The target is a heme-binding protein from Pseudomonadota.

Target sequence: MSSHNDPVLDAPLPYGPTLLLEDAKRMMQAAERYAQNMKWPVSIVIADASGGILMAQKLDNTQHSSMEIATGKARTAVNFRRPTRMFQDGIRAGGEGLRFLAVPGVTPLEGGFPVVRNGQVVGGIGVSGVLSSQDAEVAQAGMAALT

Starting nanobody binder, numbered sequentially along the chain: EVQLVESGGGLVQPGGSLRLSCAASGRFFSLRDMAWYRQAPGKGRELVAGITDGGRTYYADSVKGRFTISRDNAKNTLYLQMNSLRPEDTAVYYCVADYGYGYLRFLLKEEFFDYWGQGTLVTVSS

Predicted complex (target, then binder):
Amino acid sequence: MSSHNDPVLDAPLPYGPTLLLEDAKRMMQAAERYAQNMKWPVSIVIADASGGILMAQKLDNTQHSSMEIATGKARTAVNFRRPTRMFQDGIRAGGEGLRFLAVPGVTPLEGGFPVVRNGQVVGGIGVSGVLSSQDAEVAQAGMAALT
Amino acid sequence: EVQLVESGGGLVQPGGSLRLSCAASGRFFSLRDMAWYRQAPGKGRELVAGITDGGRTYYADSVKGRFTISRDNAKNTLYLQMNSLRPEDTAVYYCVADYGYGYLRFLLKEEFFDYWGQGTLVTVSS
Repeated sequence: MSSHNDPVLDAPLPYGPTLLLEDAKRMMQAAERYAQNMKWPVSIVIADASGGILMAQKLDNTQHSSMEIATGKARTAVNFRRPTRMFQDGIRAGGEGLRFLAVPGVTPLEGGFPVVRNGQVVGGIGVSGVLSSQDAEVAQAGMAALT
Repeated sequence: EVQLVESGGGLVQPGGSLRLSCAASGRFFSLRDMAWYRQAPGKGRELVAGITDGGRTYYADSVKGRFTISRDNAKNTLYLQMNSLRPEDTAVYYCVADYGYGYLRFLLKEEFFDYWGQGTLVTVSS
């Protein structure tokens, strides 16, 4: 609930020097290994700070819709500098949050995260193929590889 | 499935010190923003201090200069060092953690913290 009387400390983090392919490889390896260990067939997309795709993988036996959705999650996270779950939660709450359905470029499904390094958004990761909360775990495993 | 368990509370005289600890279980501790909230008897919960996954900190004006929040990602533990304690610091202190957003952390709104501990009582009294 509400911004009234709650502290709001920071604006969204600034963009920073973009992820490079070698960073994306480490992230992808960790995310893939996590998904394999959990036996979750997913697509995993890692984007640079501009929203451009650095790497994308579709694991075997993953539903065909997953690559487009994972791409959307990664791009949404970079372009809006926030996890995609925030859009999902905003729509669930209704009211003004429903306007996210009309915002171009929003994939409002949990499983996308901005990648942050040194307090700056340097890219994004998006995962799709299983439950949205499980997608998010795979994405978080990828993010943890950079920390 | 994050579980947070606070410890270190107790009875202390005004001017004294306590160190609270919060042991976190579950995965991805290093990605989470964390904070301490407190609730005095008959009062609402209030933010005391917060720390991002990268170590940037925030303090409520009422504790600034007296309290220090810190974290140890290797031990999955959050700390609050409380110095120069006053009777008005008497409260149940709660450890909290977010979902692991990375970016919108430090809005410091109660609804952004998904996981809450059971709390540890701190009583500052002579």

All structures and effects on binding described here are computational predictions, not laboratory measurements.

## Mutant 1: F28L

If the starting design, our first incumbent, acquires F28L, which way does binding move?

Result: Downward, the prediction says. In the binder's CDR1 loop, Phe28 rests against the target's helical residues Tyr34, Glu137, Gln140 and Ala141. With leucine, the binder has no reliable placement, which suggests that this patch needs the broad face of an aromatic ring. Phe28 stays.

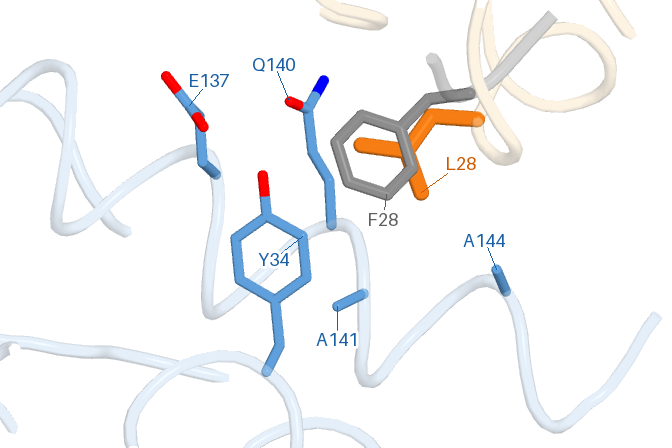
F28L is shown with the old side chain in gray, the new one in orange, and target residues including Tyr34, Glu137 and Gln140 in blue. Dashes in these pictures mark polar contacts in a single prediction; some don't hold up in repeat predictions, and the text doesn't count them.

## Mutant 2: L31M

Does the L31M mutant bind the target more tightly than the incumbent does?

Result: No, it is predicted to bind less tightly. Leu31, also in CDR1, lies against the target's Gln140 and Met143, and the mutant cannot be positioned with confidence. Methionine is similarly hydrophobic, so leucine's compact, branched shape may be what matters. The incumbent stands.

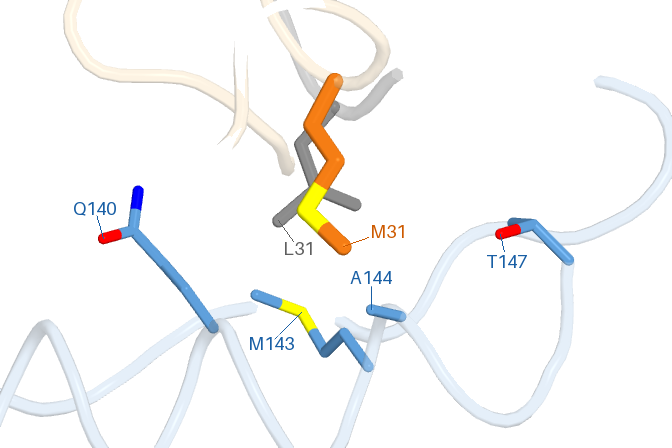
L31M is shown beside target residues Gln140, Met143, Ala144 and Thr147.

## Mutant 3: S30A

Is S30A harmful or helpful to the complex with the target?

Result: Neither; it is modelled as roughly neutral. Ser30 in CDR1 only grazes the target's Thr147, and alanine makes no lasting contact. The hydroxyl seems to contribute little in this design. With nothing gained, serine is kept.

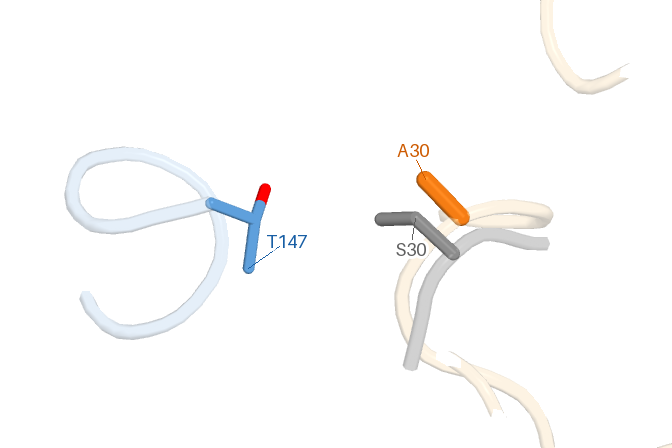
S30A is shown beside the target's Thr147.

## Mutant 4: G100E

Suppose the incumbent takes on G100E: where does binding go?

Result: Downward, by prediction. Gly100 in the binder's CDR3 brushes the target's Phe113 and Gln140, and glutamate leaves the binding arrangement uncertain. There may be no room for a side chain here, or the loop may need a backbone shape that glycine adopts most easily. Gly100 remains.

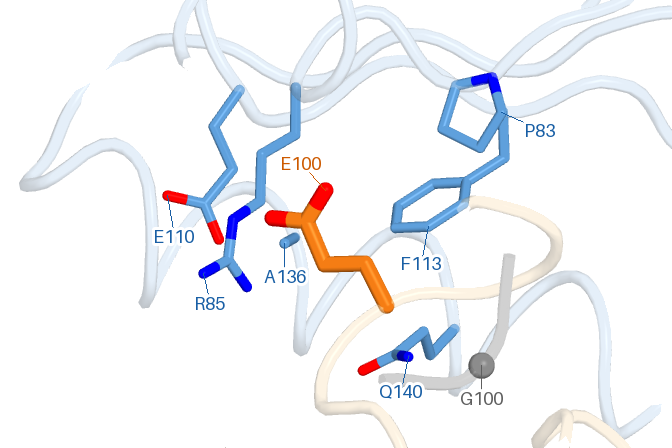
G100E appears among target residues including Arg85, Glu110, Phe113 and Gln140.

## Mutant 5: Y99F and G100Y

Does a mutant carrying Y99F and G100Y hold the target more tightly than the incumbent?

Result: No, its computed binding is weaker. The binder's Tyr99, in CDR3, sits against the target's Arg85, Glu110 and Phe113, hydrogen-bonds to Glu110, and makes a backbone hydrogen bond with Gln140. Phenylalanine removes its hydroxyl, while tyrosine at 100 adds a large ring where glycine just reaches the target.

No dependable complex emerges, and either replacement could be responsible. Both are dropped.

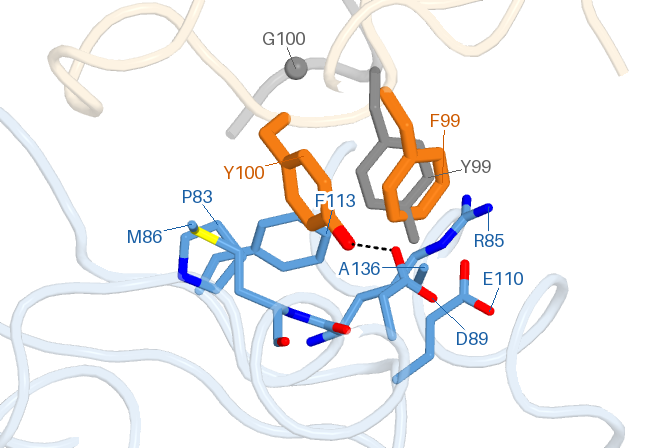
Y99F and G100Y are shown with target residues including Arg85, Glu110 and Phe113.

## Mutant 6: Y103N

Does Y103N harm or help the complex?

Result: It is predicted to help. Tyr103 in CDR3 leans on the target's Arg81 and Arg82, whereas asparagine only skims the target's Leu13. Losing contact does not explain a gain, though a small polar residue might let the loop settle more comfortably. The Y103N mutant becomes the incumbent.

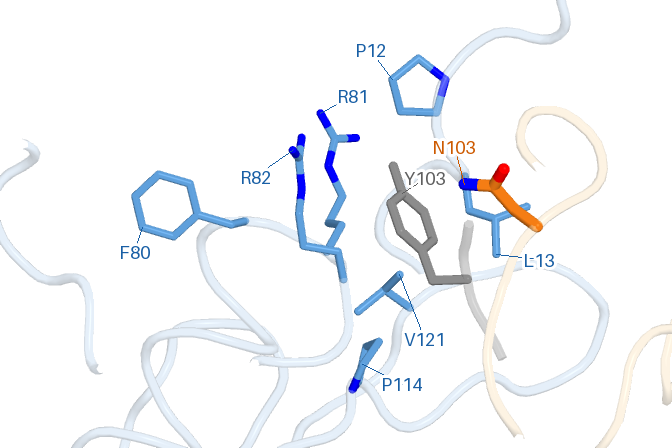
Y103N is shown with target residues including Leu13, Arg81 and Arg82.

## Mutant 7: Y99L

If the new incumbent acquires Y99L, in which direction does binding shift?

Result: Downward, as modelled. Leucine offers neither the ring that the binder's Tyr99 lays against target Arg85 and Phe113 nor a hydroxyl for target Glu110. Those losses plausibly explain why the mutant finds no convincing position. Tyr99 is retained.

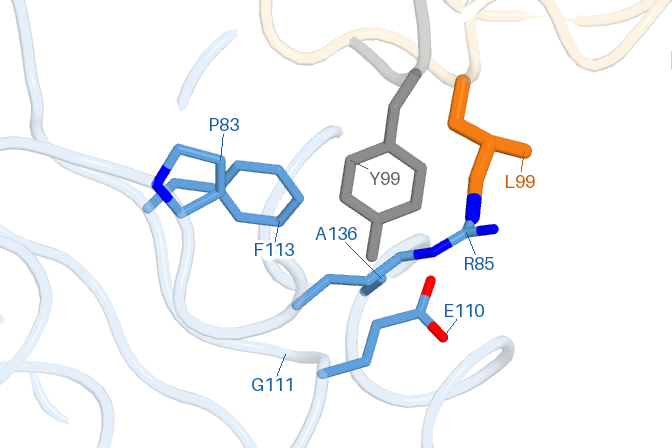
Y99L appears near target residues including Arg85, Glu110 and Phe113.

## Mutant 8: N103I

Is the N103I mutant a tighter binder than the incumbent?

Result: No, it is expected to bind less tightly. The binder's Asn103 has only a glancing contact with target Leu13, yet isoleucine leaves the complex poorly defined. Since asparagine outperforms both tyrosine and isoleucine, its polarity or its ease in forming turns may count for more than hydrophobic bulk. Asn103 stays.

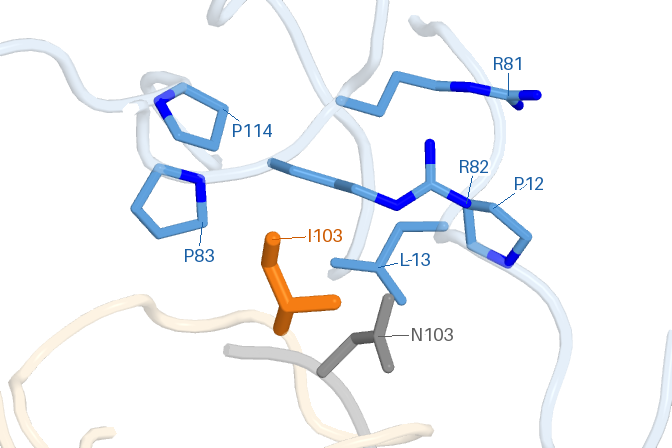
N103I is shown with target residues including Leu13, Arg81 and Pro83.

## Mutant 9: R56S and K109R

Are R56S and K109R together harmful or helpful to the complex?

Result: Helpful, according to the prediction. Position 56 in CDR2 has no consistent target contact as arginine or serine. In CDR3, Lys109 has none either, but Arg109 forms a salt bridge with Asp10 in a target loop, perhaps through arginine's longer reach.

That bridge is a tempting explanation, but neither replacement is tested alone. Both enter the incumbent, joining Y103N.

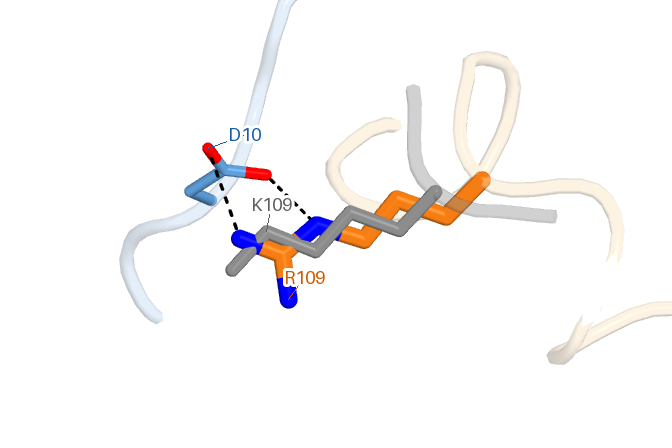
K109R is shown beside the target's Asp10.

## Mutant 10: Y99L and R105L

Were the incumbent to acquire Y99L and R105L, which way would binding move?

Result: Sharply downward, in the prediction. Along with the ring and hydroxyl of Tyr99, the binder loses Arg105, a CDR3 residue that lies against target Leu13. The mutant has no trustworthy placement. Y99L alone costs less on an earlier incumbent, hinting that R105L adds damage. Neither is kept.

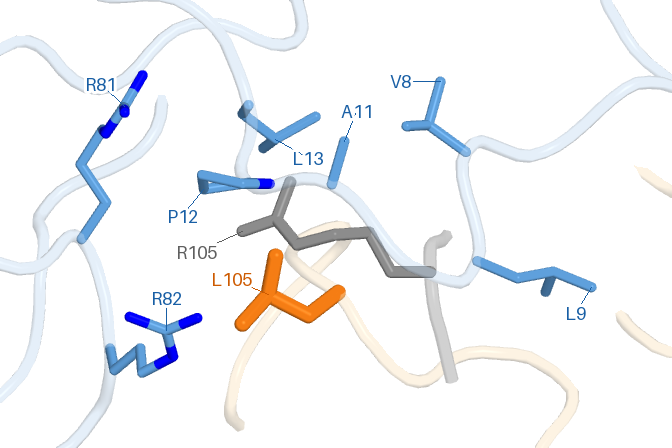
R105L is shown with target residues including Leu9, Leu13 and Arg81.

## Mutant 11: R105A and R109Y

Does the mutant with R105A and R109Y bind more tightly than the incumbent?

Result: No, its predicted binding is far weaker. Alanine removes most of the side chain with which binder Arg105 meets target Leu13, and uncharged tyrosine cannot reproduce binder Arg109's salt bridge to target Asp10. The docking becomes uncertain, and the two effects cannot be separated. Both arginines remain.

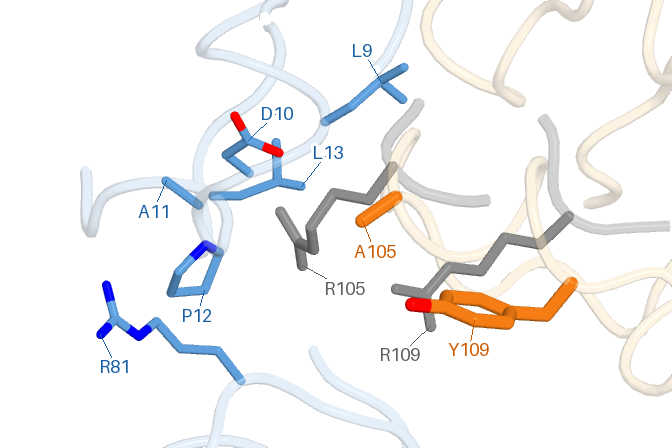
R105A and R109Y appear with target residues including Asp10 and Leu13.

## Mutant 12: R32Y

Is R32Y harmful or helpful at this interface?

Result: Very harmful, as computed. Arg32 in CDR1 makes no persistent contact with the target, yet with tyrosine the binder has no well-defined position. The contacts do not explain this; arginine may support the shape of the binder's own loops. The incumbent is unchanged.

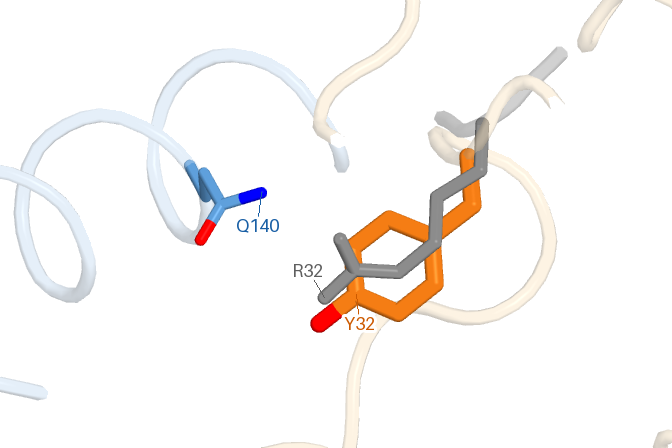
R32Y is shown near the target's Gln140.

## Mutant 13: Y99L

If the incumbent, now carrying R56S and K109R, acquires Y99L alone, where does binding go?

Result: Downward, by prediction. The binder's Leu99 keeps the contact with target Arg85 and the backbone hydrogen bond with Gln140, but loses Phe113 and Glu110, including the hydrogen bond to the latter. A new salt bridge between binder Arg27 and target Glu137 apparently does not compensate.

The drop is smaller than for mutant 10, made from the same incumbent, which implies that R105L contributes to that loss. Tyr99 stays.

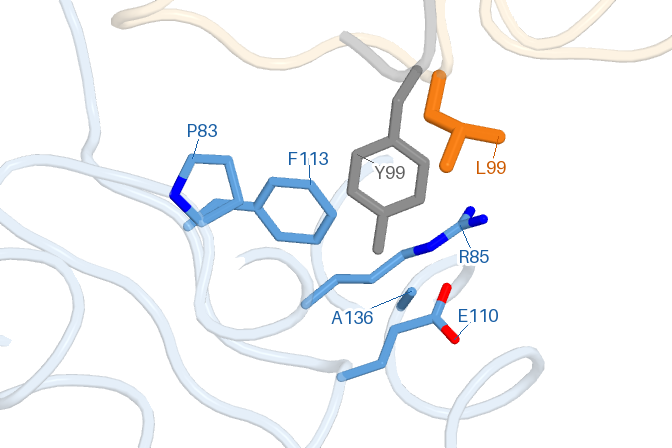
Y99L is shown among target residues Pro83, Arg85, Glu110, Phe113 and Ala136.

## Mutant 14: R105K and D114S

Do R105K and D114S give a tighter binder than the incumbent?

Result: No, modelled binding is much weaker. Lysine preserves the charge of binder Arg105 but changes the shape presented to target Leu13. Serine removes the charge that lets Asp114 in CDR3 form a salt bridge with target Arg85. Either change could explain the lack of a reliable complex, and both are discarded.

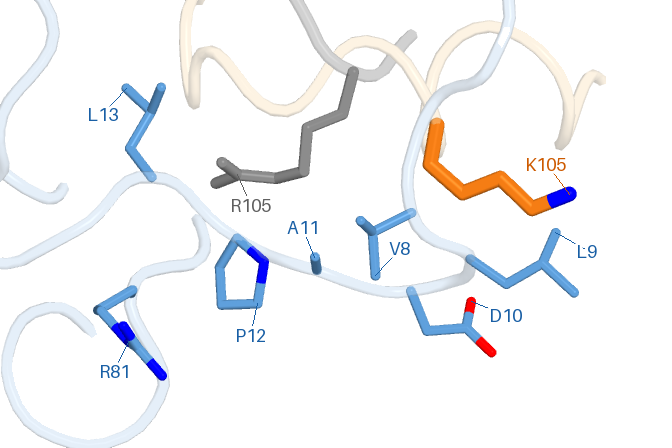
R105K appears with target residues including Asp10, Leu13 and Arg81.

## Mutant 15: G102F

Does G102F hurt or help the complex?

Result: It is predicted to hurt greatly. Gly102 in CDR3 lightly contacts the target's Leu13 and Val116. These hydrophobic neighbours might seem to invite a ring, but phenylalanine leaves the binder without a credible placement. Crowding or lost backbone freedom is a plausible cause. Gly102 is kept.

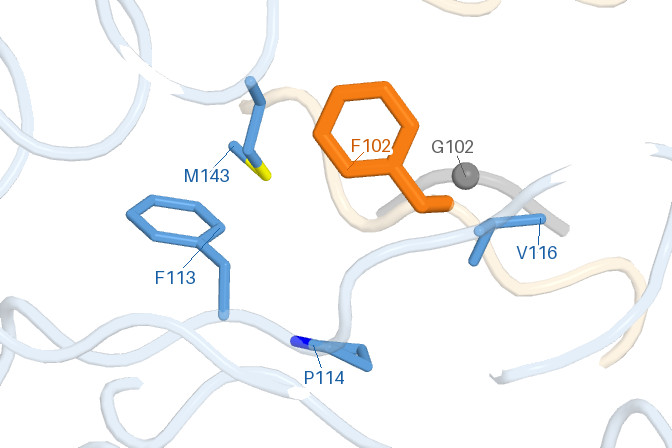
G102F is shown with target residues Phe113, Pro114, Val116 and Met143.

## Mutant 16: G100L and L104I

Suppose the incumbent acquires G100L and L104I: which way does binding move?

Result: Steeply downward, as modelled. In this incumbent's CDR3, Gly100 just reaches target Phe113 and Met143, while Leu104 has no stable contact. The mutant's position on the target is unresolved. The loss fits the other mutants that add a side chain at 100, although isoleucine's branching near the backbone could also disturb the loop. Neither replacement is carried forward.

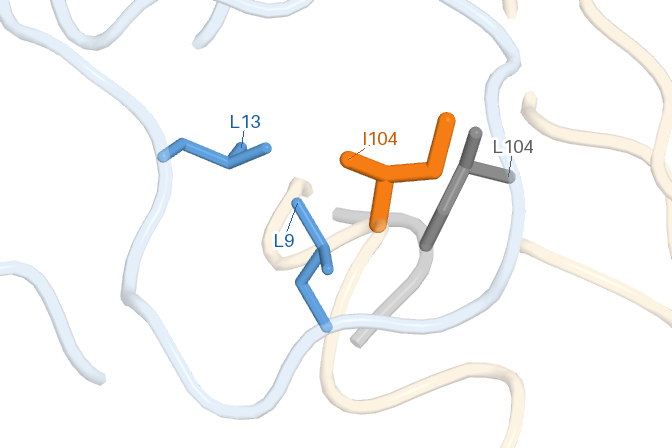
L104I is shown near the target's Leu9 and Leu13.

## Mutant 17: D53S

Does the D53S mutant bind the target more tightly than the incumbent does?

Result: Yes, it is predicted to bind far more tightly. Position 53 in CDR2 makes no sustained target contact before or after, and the gains appear elsewhere. Binder Ser30 now hydrogen-bonds to target Thr147, binder Tyr99 reaches target Ala136, and binder Leu104 settles against target Val116.

The effect seems indirect: removing a negative charge may let the neighbouring loops seat better. This mutant becomes the incumbent.

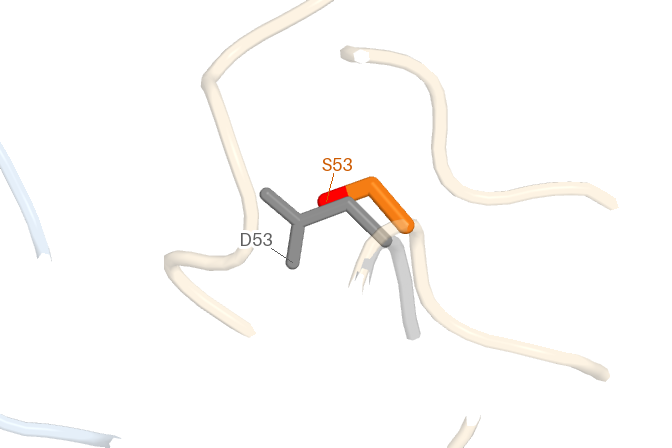
D53S is shown with no target residue close enough to be drawn.

## What the predictions favor

The best design overall carries D53S, R56S, Y103N and K109R. It is predicted to bind far better than the starting design, with a confidently modelled interface.

Final sequence: EVQLVESGGGLVQPGGSLRLSCAASGRFFSLRDMAWYRQAPGKGRELVAGITSGGSTYYADSVKGRFTISRDNAKNTLYLQMNSLRPEDTAVYYCVADYGYGNLRFLLREEFFDYWGQGTLVTVSS

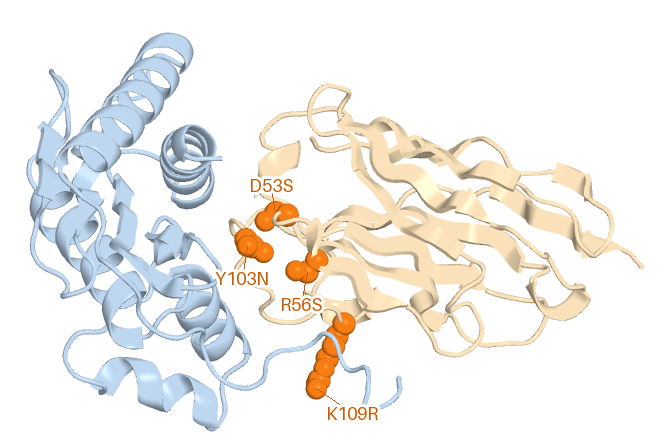
The whole final complex is shown with the target in pale blue, the binder in pale orange, and side chains that differ from the start as orange spheres.

Against the target's helices, the predictions favor an aromatic ring at binder position 28, covering target Tyr34, Glu137, Gln140 and Ala141, and a leucine at binder position 31, meeting target Gln140, Met143 and Ala144. The hydrophobic substitutes tried, Leu28 and Met31, both fare worse.

In CDR3, they favor tyrosine at 99, with a ring for target Arg85 and Phe113 and a hydroxyl for target Glu110. Target Arg85 also takes a hydrogen bond from binder Tyr101 and a salt bridge from the acidic binder Asp114, while the hydrophobic binder Leu104 covers target Pro83, Pro114 and Val116. No mutant isolates those three binder residues.

Positions with little direct contact matter too. The predictions favor a binder with glycine at 100 and 102, small polar residues at 53 and 103, and arginine at 32. Arginines at 105 and 109 also appear worth keeping, though the evidence comes from paired replacements and neither is among the final design's main contacts. The changes to avoid, on these predictions, are removing the rings at 28 or 99, putting large side chains in place of those two glycines, and placing hydrophobic bulk at 103.